Edits to a nanobody against a Rhodococcus acyl-CoA thioesterase domain-containing protein

Target, an acyl-CoA thioesterase domain-containing protein from unclassified Rhodococcus (possibly one domain of it): MDDDTVVDAPIRRFWFRAEPLGHSAPQNLHRAIVAFASDRSLLPVIAKTRGDLGSAGEQKVASVDHALWFHQDVQIGEWLLYVQDSPHSAARGLGTARGLIYSCTGDLIATVTQQGFRQ

Starting nanobody, numbered sequentially rather than by an antibody scheme: QVQLVESGGGVVQPGRSLRLSCAASGSIDSIYFMGWYRQAPGKQRELVASISSSGSIINYADSVKGRFTISRDNSKNTMYLQMNSLKPEDTAVYYCYAYAPEPLSPSVPVLRLYWGQGTQVTVSS

Structure prediction before any mutation:
Amino acid sequence: MDDDTVVDAPIRRFWFRAEPLGHSAPQNLHRAIVAFASDRSLLPVIAKTRGDLGSAGEQKVASVDHALWFHQDVQIGEWLLYVQDSPHSAARGLGTARGLIYSCTGDLIATVTQQGFRQ
Amino acid sequence: QVQLVESGGGVVQPGRSLRLSCAASGSIDSIYFMGWYRQAPGKQRELVASISSSGSIINYADSVKGRFTISRDNSKNTMYLQMNSLKPEDTAVYYCYAYAPEPLSPSVPVLRLYWGQGTQVTVSS
Repeated sequence: MDDDTVVDAPIRRFWFRAEPLGHSAPQNLHRAIVAFASDRSLLPVIAKTRGDLGSAGEQKVASVDHALWFHQDVQIGEWLLYVQDSPHSAARGLGTARGLIYSCTGDLIATVTQQGFRQ
Repeated sequence: QVQLVESGGGVVQPGRSLRLSCAASGSIDSIYFMGWYRQAPGKQRELVASISSSGSIINYADSVKGRFTISRDNSKNTMYLQMNSLKPEDTAVYYCYAYAPEPLSPSVPVLRLYWGQGTQVTVSS
């Protein structure tokens, strides 16, 4: 399949972390915070439009689905690398974003998928 | 920045109930998670419960499951902890907390913890 008009799919990479919760925080809370944070940051990849990200301060994309698979334990106090792309992004309607979350040592911690409705 | 104010602590007999409240103000739209930690004398703070800003993700410590219920009232920007069947082991200072993005974080998001001042809960006969 040769489609030059849709080849320019955006890729975003950024580091993130949270202040440590302390020793009593269970792994499922660490995972819950990562799941929520991963949801909040993924929509811009779906709605990638030049200049619009900074002009209104807000994206016109709403989350429909969000799914994660954790491959191993995560520590939210350590730096995590979130790599995002959008394998399907239409001008209107549903778009798909995916993300990979890596530890600072390069281990894959989680795989993320999200659909958003683009208006 | 986020400001948190707890209320509802007190002294009660075992088996009774209390409801704690945590009112949030400031940059409240940016809050990702809120919850409760407690610290008993001579012990480290421990998680009691957490709730996402949407209310869709809730966690409880094993020691309180089935007895405590965390909830939010978005119209009042207030989180609650309903504590039923209280035991002497629940005696502690209860702290409200919130996770929100650092307001001046440039290109690398950092979730900051904000804490309330704490409210004392004492369960004794």

Every structure and binding effect described here was computed, not measured.

The first variant changed S to D at position 53, in CDR2, and came out far behind the starting design in the prediction. Binder S53 had only grazed target F36 and R40, and the variant could not be placed reliably on the target. Such light contacts did not explain the loss, especially as aspartate might have paired with R40.

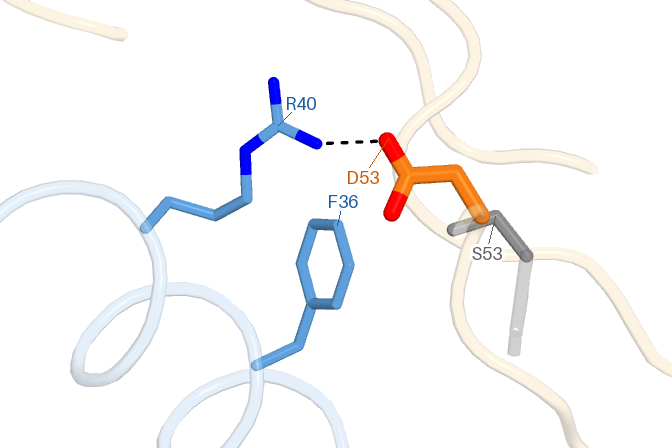
S to D at position 53 near target F36 and R40, with the old side chain gray, the new one orange and target residues blue. In every panel, a dashed line is a polar contact in that particular model; the text goes by what most predictions agree on, which may be fewer bonds.

Changing I to Y at position 57, also in CDR2, was predicted to strengthen binding. The isoleucine had rested against target F36. Tyrosine kept that contact, reached target A32 and hydrogen-bonded to the backbone of target N28, although some contacts elsewhere were lost. A large ring with a polar tip probably suited this helical surface. The variant became the running best.

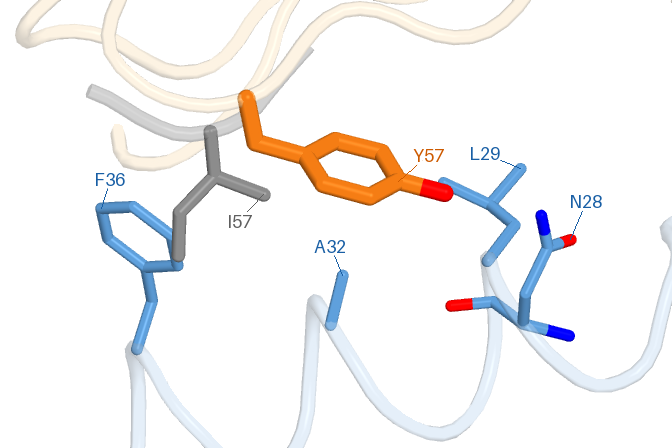
I to Y at position 57, with target N28, L29, A32 and F36.

With Y to S at position 57, computed binding went down. Serine barely reached target A32 and lost both the N28 hydrogen bond and the F36 contact. Its hydroxyl apparently could not substitute for tyrosine's on so short a side chain, and Y57 stayed.

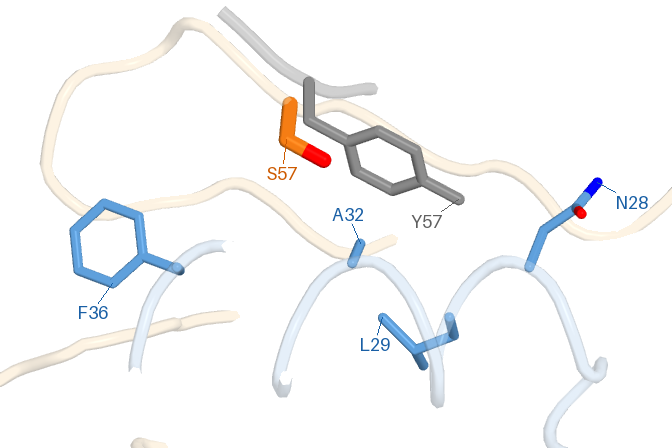
Y to S at position 57, with target N28, L29, A32 and F36.

The edit Y to R at position 99, in CDR3, was strongly disfavored by the calculation. Binder Y99 had lain against target A18, L21, I33 and I76 and hydrogen-bonded to the E19 backbone. Arginine gave no dependable complex, plausibly because it brought a charge into a largely nonpolar patch.

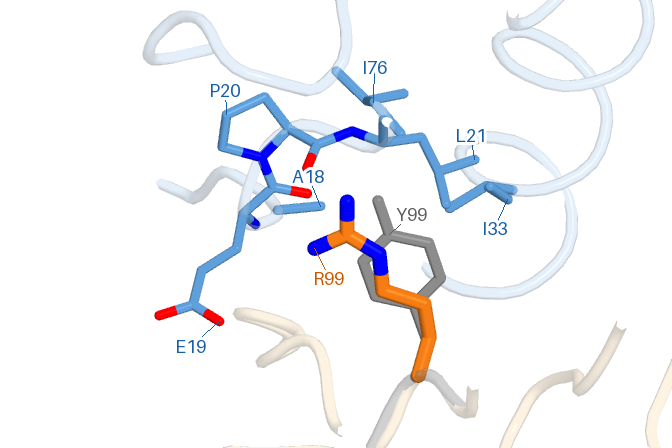
Y to R at position 99, laid onto the earlier design's pose, with target A18, E19, P20, L21, I33 and I76.

Replacing L with G at position 111, in CDR3, was predicted to be very harmful. The leucine had touched target A18 while its backbone hydrogen-bonded to target R17 and E19. With glycine, the binding position became uncertain. Glycine can form such backbone bonds, so lost packing and added flexibility were the likelier causes.

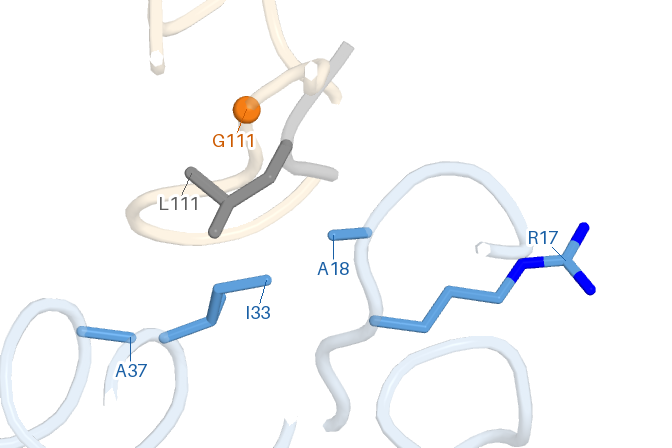
L to G at position 111, with target R17, A18, I33 and A37.

Computed binding fell sharply with S to R at position 50, in CDR2. The serine had just brushed target L29, and no trustworthy pose emerged for arginine. There may have been no room for a long, charged side chain beside that leucine.

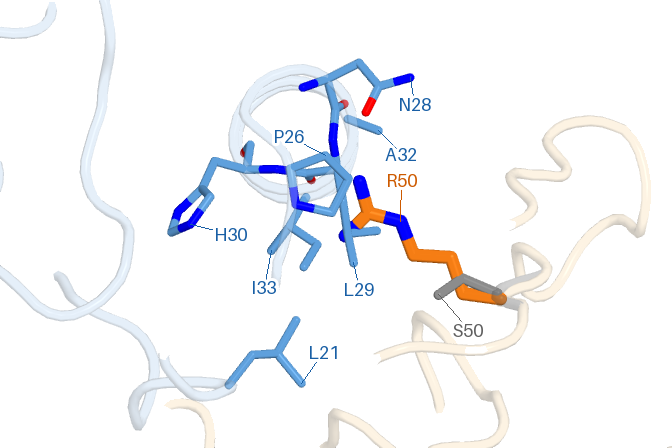
S to R at position 50, laid onto the earlier design's pose, with target L21, P26, N28, L29, H30, A32 and I33.

A variant with Y to R at position 57 came out behind the running best in the prediction. Arginine still met target A32 but lost the F36 contact and the bond to N28. Together with the isoleucine and serine results, this suggested that tyrosine's shape and hydroxyl placement mattered more than length alone.

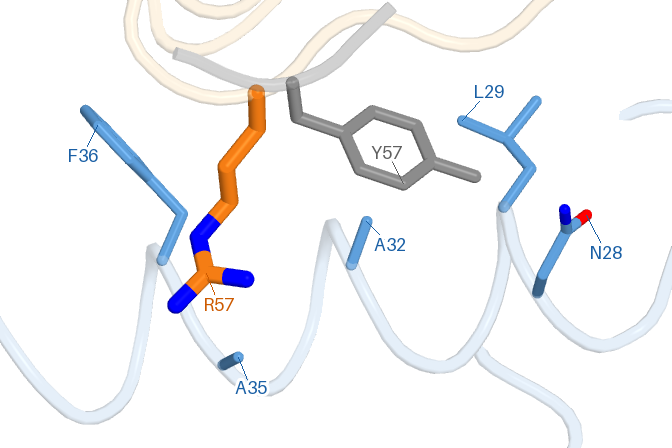
Y to R at position 57, with target N28, L29, A32, A35 and F36.

The edit I to V at position 31, in CDR1, was predicted to be harmless, with no clear gain. Both side chains only skimmed target R40, so the missing carbon probably had little work to do. The running best kept I31.

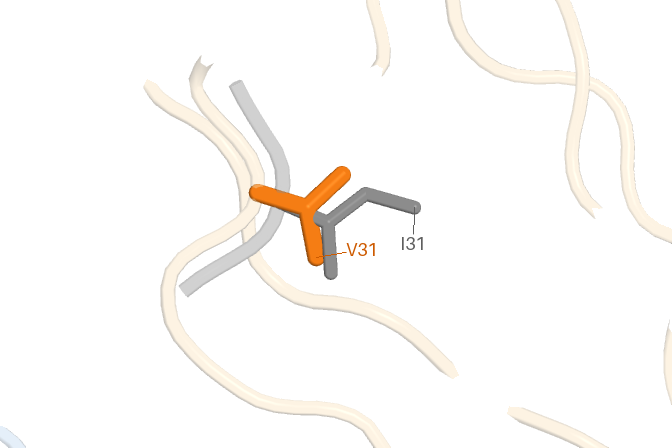
I to V at position 31, with no target residue close enough to be drawn.

Changing Y to K at position 97, in CDR3, was predicted to weaken binding greatly. The tyrosine had pressed against target L21, and the lysine variant found no reliable placement. Exchanging an aromatic surface for a charge next to a hydrophobic residue was a likely cause.

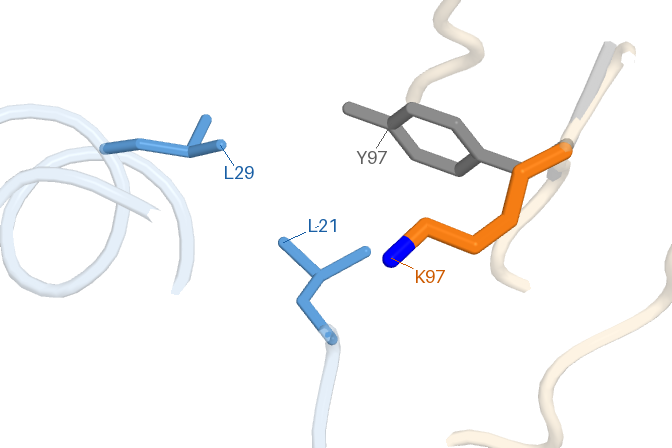
Y to K at position 97, laid onto the earlier design's pose, with target L21 and L29.

Two CDR3 edits together, V to I at position 110 and R to S at position 112, were disfavored by the calculation. Binder V110 had contacted target R17 and W79, whereas isoleucine kept only W79. Binder R112 had formed a salt bridge with target E19, which serine scarcely touched. Losing that charge pair was a plausible explanation, but neither edit was tested alone.

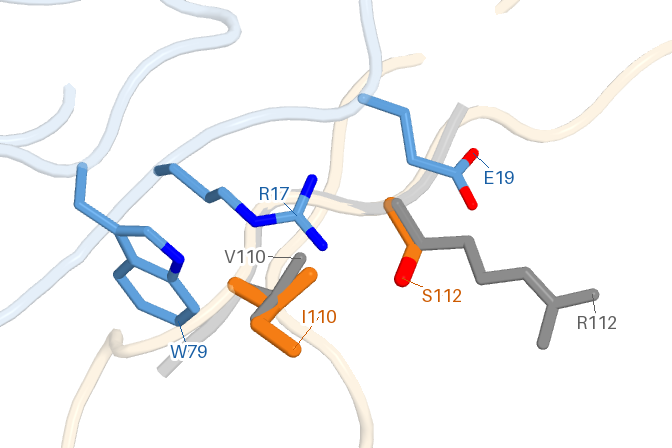
V to I at position 110 and R to S at position 112, with target R17, E19 and W79.

With S to T at position 53, computed binding was essentially unchanged. The serine's faint contact with target R40 gave way to no steady contact, and the edit was not kept. That contact therefore seemed dispensable, and the earlier aspartate result may have reflected its charge.

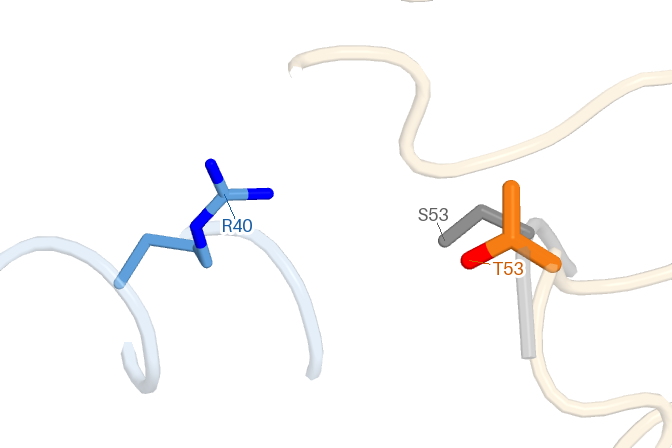
S to T at position 53, with target R40.

The edit P to K at position 109, in CDR3, came out ahead in the prediction. Proline had leaned on target F14. Lysine kept that contact and made backbone-to-backbone hydrogen bonds with target W15 and R17, while binder S107 gained one with W15. Unlike proline, lysine has a backbone NH, which may have let the loop pair more fully with the target strand despite a like charge near target R12. This became the running best.

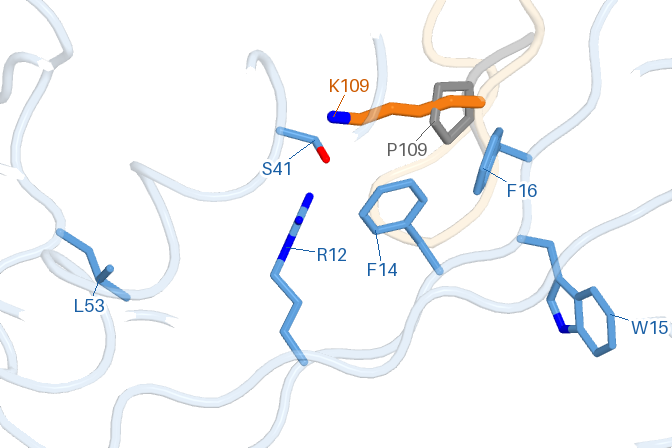
P to K at position 109, with target R12, F14, W15, F16, S41 and L53.

Computed binding went up when Y to Q at position 99 was combined with S to G at position 107, both in CDR3. Glutamine kept only the target I33 contact, giving up tyrosine's contacts with A18, E19, L21 and I76. Glycine preserved serine's backbone bond to target W15. Elsewhere, binder Y32 regained target F36, binder R112 packed against E19 again, and binder K109 no longer sat close to target R12. The loop may have settled more comfortably, but neither edit could be credited separately. Both were carried forward.

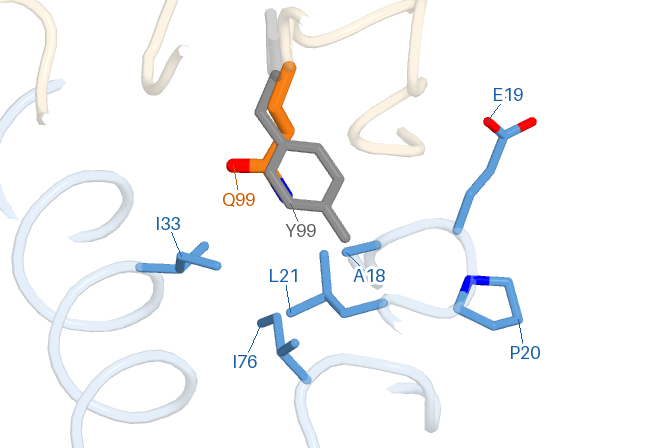
Y to Q at position 99, with target A18, E19, P20, L21, I33 and I76.

The pair I to P at position 31 and G to P at position 107 was predicted to be harmful. Position 31 lost its slight contact with target R40. Position 107 lost its backbone bond to target W15 and only grazed R13, F14 and W15. Proline's rigid backbone could have disturbed either loop.

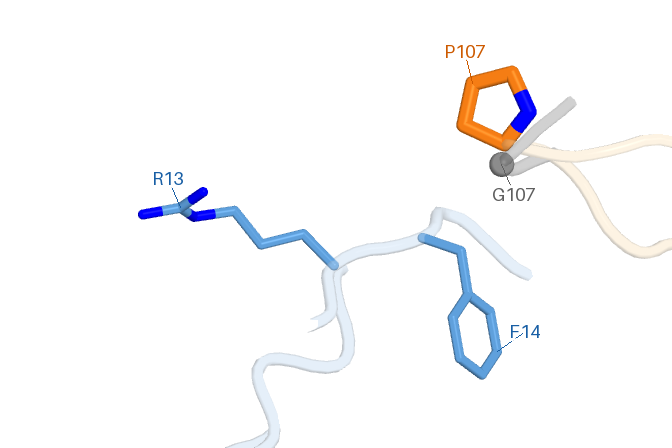
G to P at position 107, with target R13 and F14.

Changing S to T at position 54, in CDR2, left computed binding about level. Threonine sat more firmly against target F36 than serine had, but the added contact brought no evident benefit, and S54 was retained.

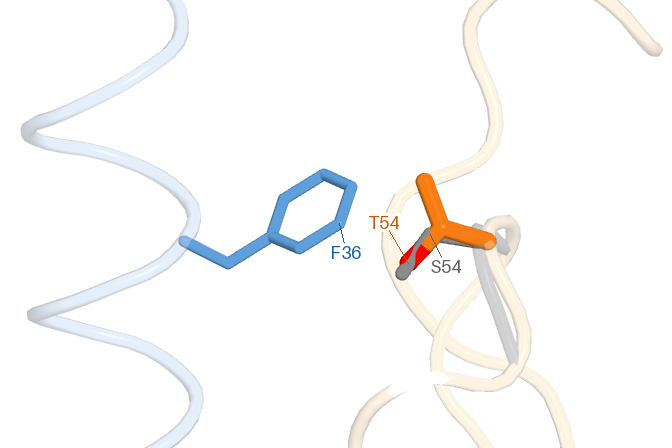
S to T at position 54, with target F36.

The calculation neither favored nor disfavored Q to I at position 99. Both residues contacted target I33, and Q99 stayed. The site thus accepted polar and nonpolar neutral side chains, consistent with charge having been arginine's problem.

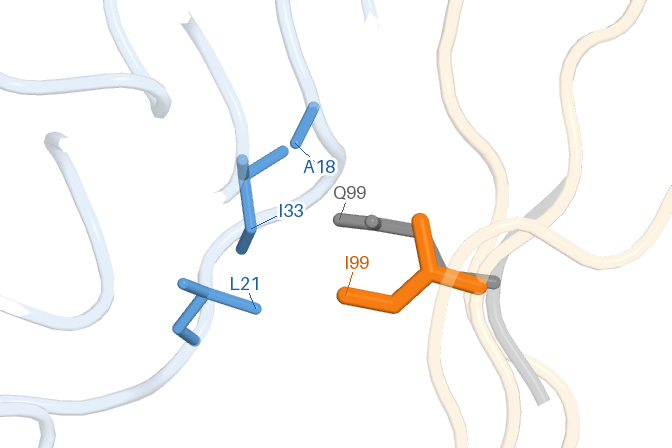
Q to I at position 99, with target A18, L21 and I33.

Combining Y to N at position 32, in CDR1, with G to P at position 107 was predicted to weaken binding severely. Binder Y32 had covered target F36, A37 and R40. Asparagine kept F36 and hydrogen-bonded to R40 but lost A37, and binder Y57 lost its bond to target N28. This time P107 retained the W15 backbone bond and touched target F14, so proline did not always break that pairing. Reduced coverage of the helix may have contributed, although the edits were not separated.

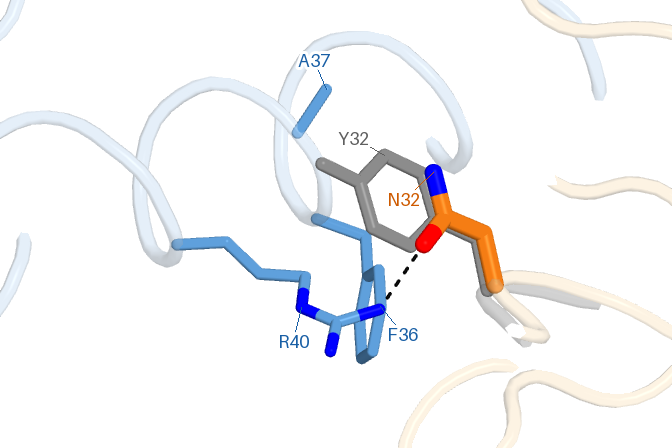
Y to N at position 32, with target F36, A37 and R40.

The best design overall carried I to Y at position 57, Y to Q at position 99, S to G at position 107 and P to K at position 109. It came out far ahead of the start in the prediction, with a moderately confident modelled interface.

Final sequence: QVQLVESGGGVVQPGRSLRLSCAASGSIDSIYFMGWYRQAPGKQRELVASISSSGSYINYADSVKGRFTISRDNSKNTMYLQMNSLKPEDTAVYYCYAQAPEPLSPGVKVLRLYWGQGTQVTVSS

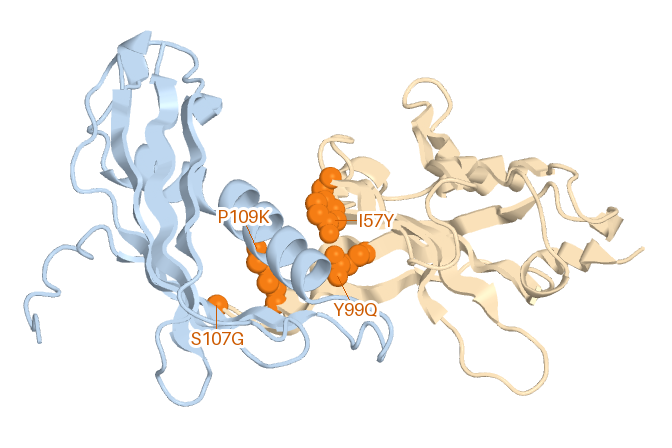
The whole final complex, with the target pale blue, the binder pale orange and side chains that differ from the start as orange spheres.

The predictions favored a binder that engaged two surfaces. Along the target stretch from W15 to E19, binder positions 107, 109, 111 and 113 supplied backbone hydrogen bonds. Here the preferred designs had lysine rather than proline at 109, leucine rather than glycine at 111, and arginine at 112 opposite target E19, while binder V108 and V110 lay against target W79. On the helical surface from target N28 to R40, they had aromatic residues at binder positions 32, 33 and 57, with the most direct evidence for tyrosine at 57. A small residue at 50, tyrosine at 97 and a neutral residue at 99 completed the favored pattern.

Conservative edits at binder positions 31, 53 and 54 made little predicted difference. The calculation argued against aspartate at 53, positive charges at 50, 97 and 99, and serine or arginine at 57. Proline at 107 and loss of Y32 or R112 also appeared only in disfavored variants, though always alongside another edit.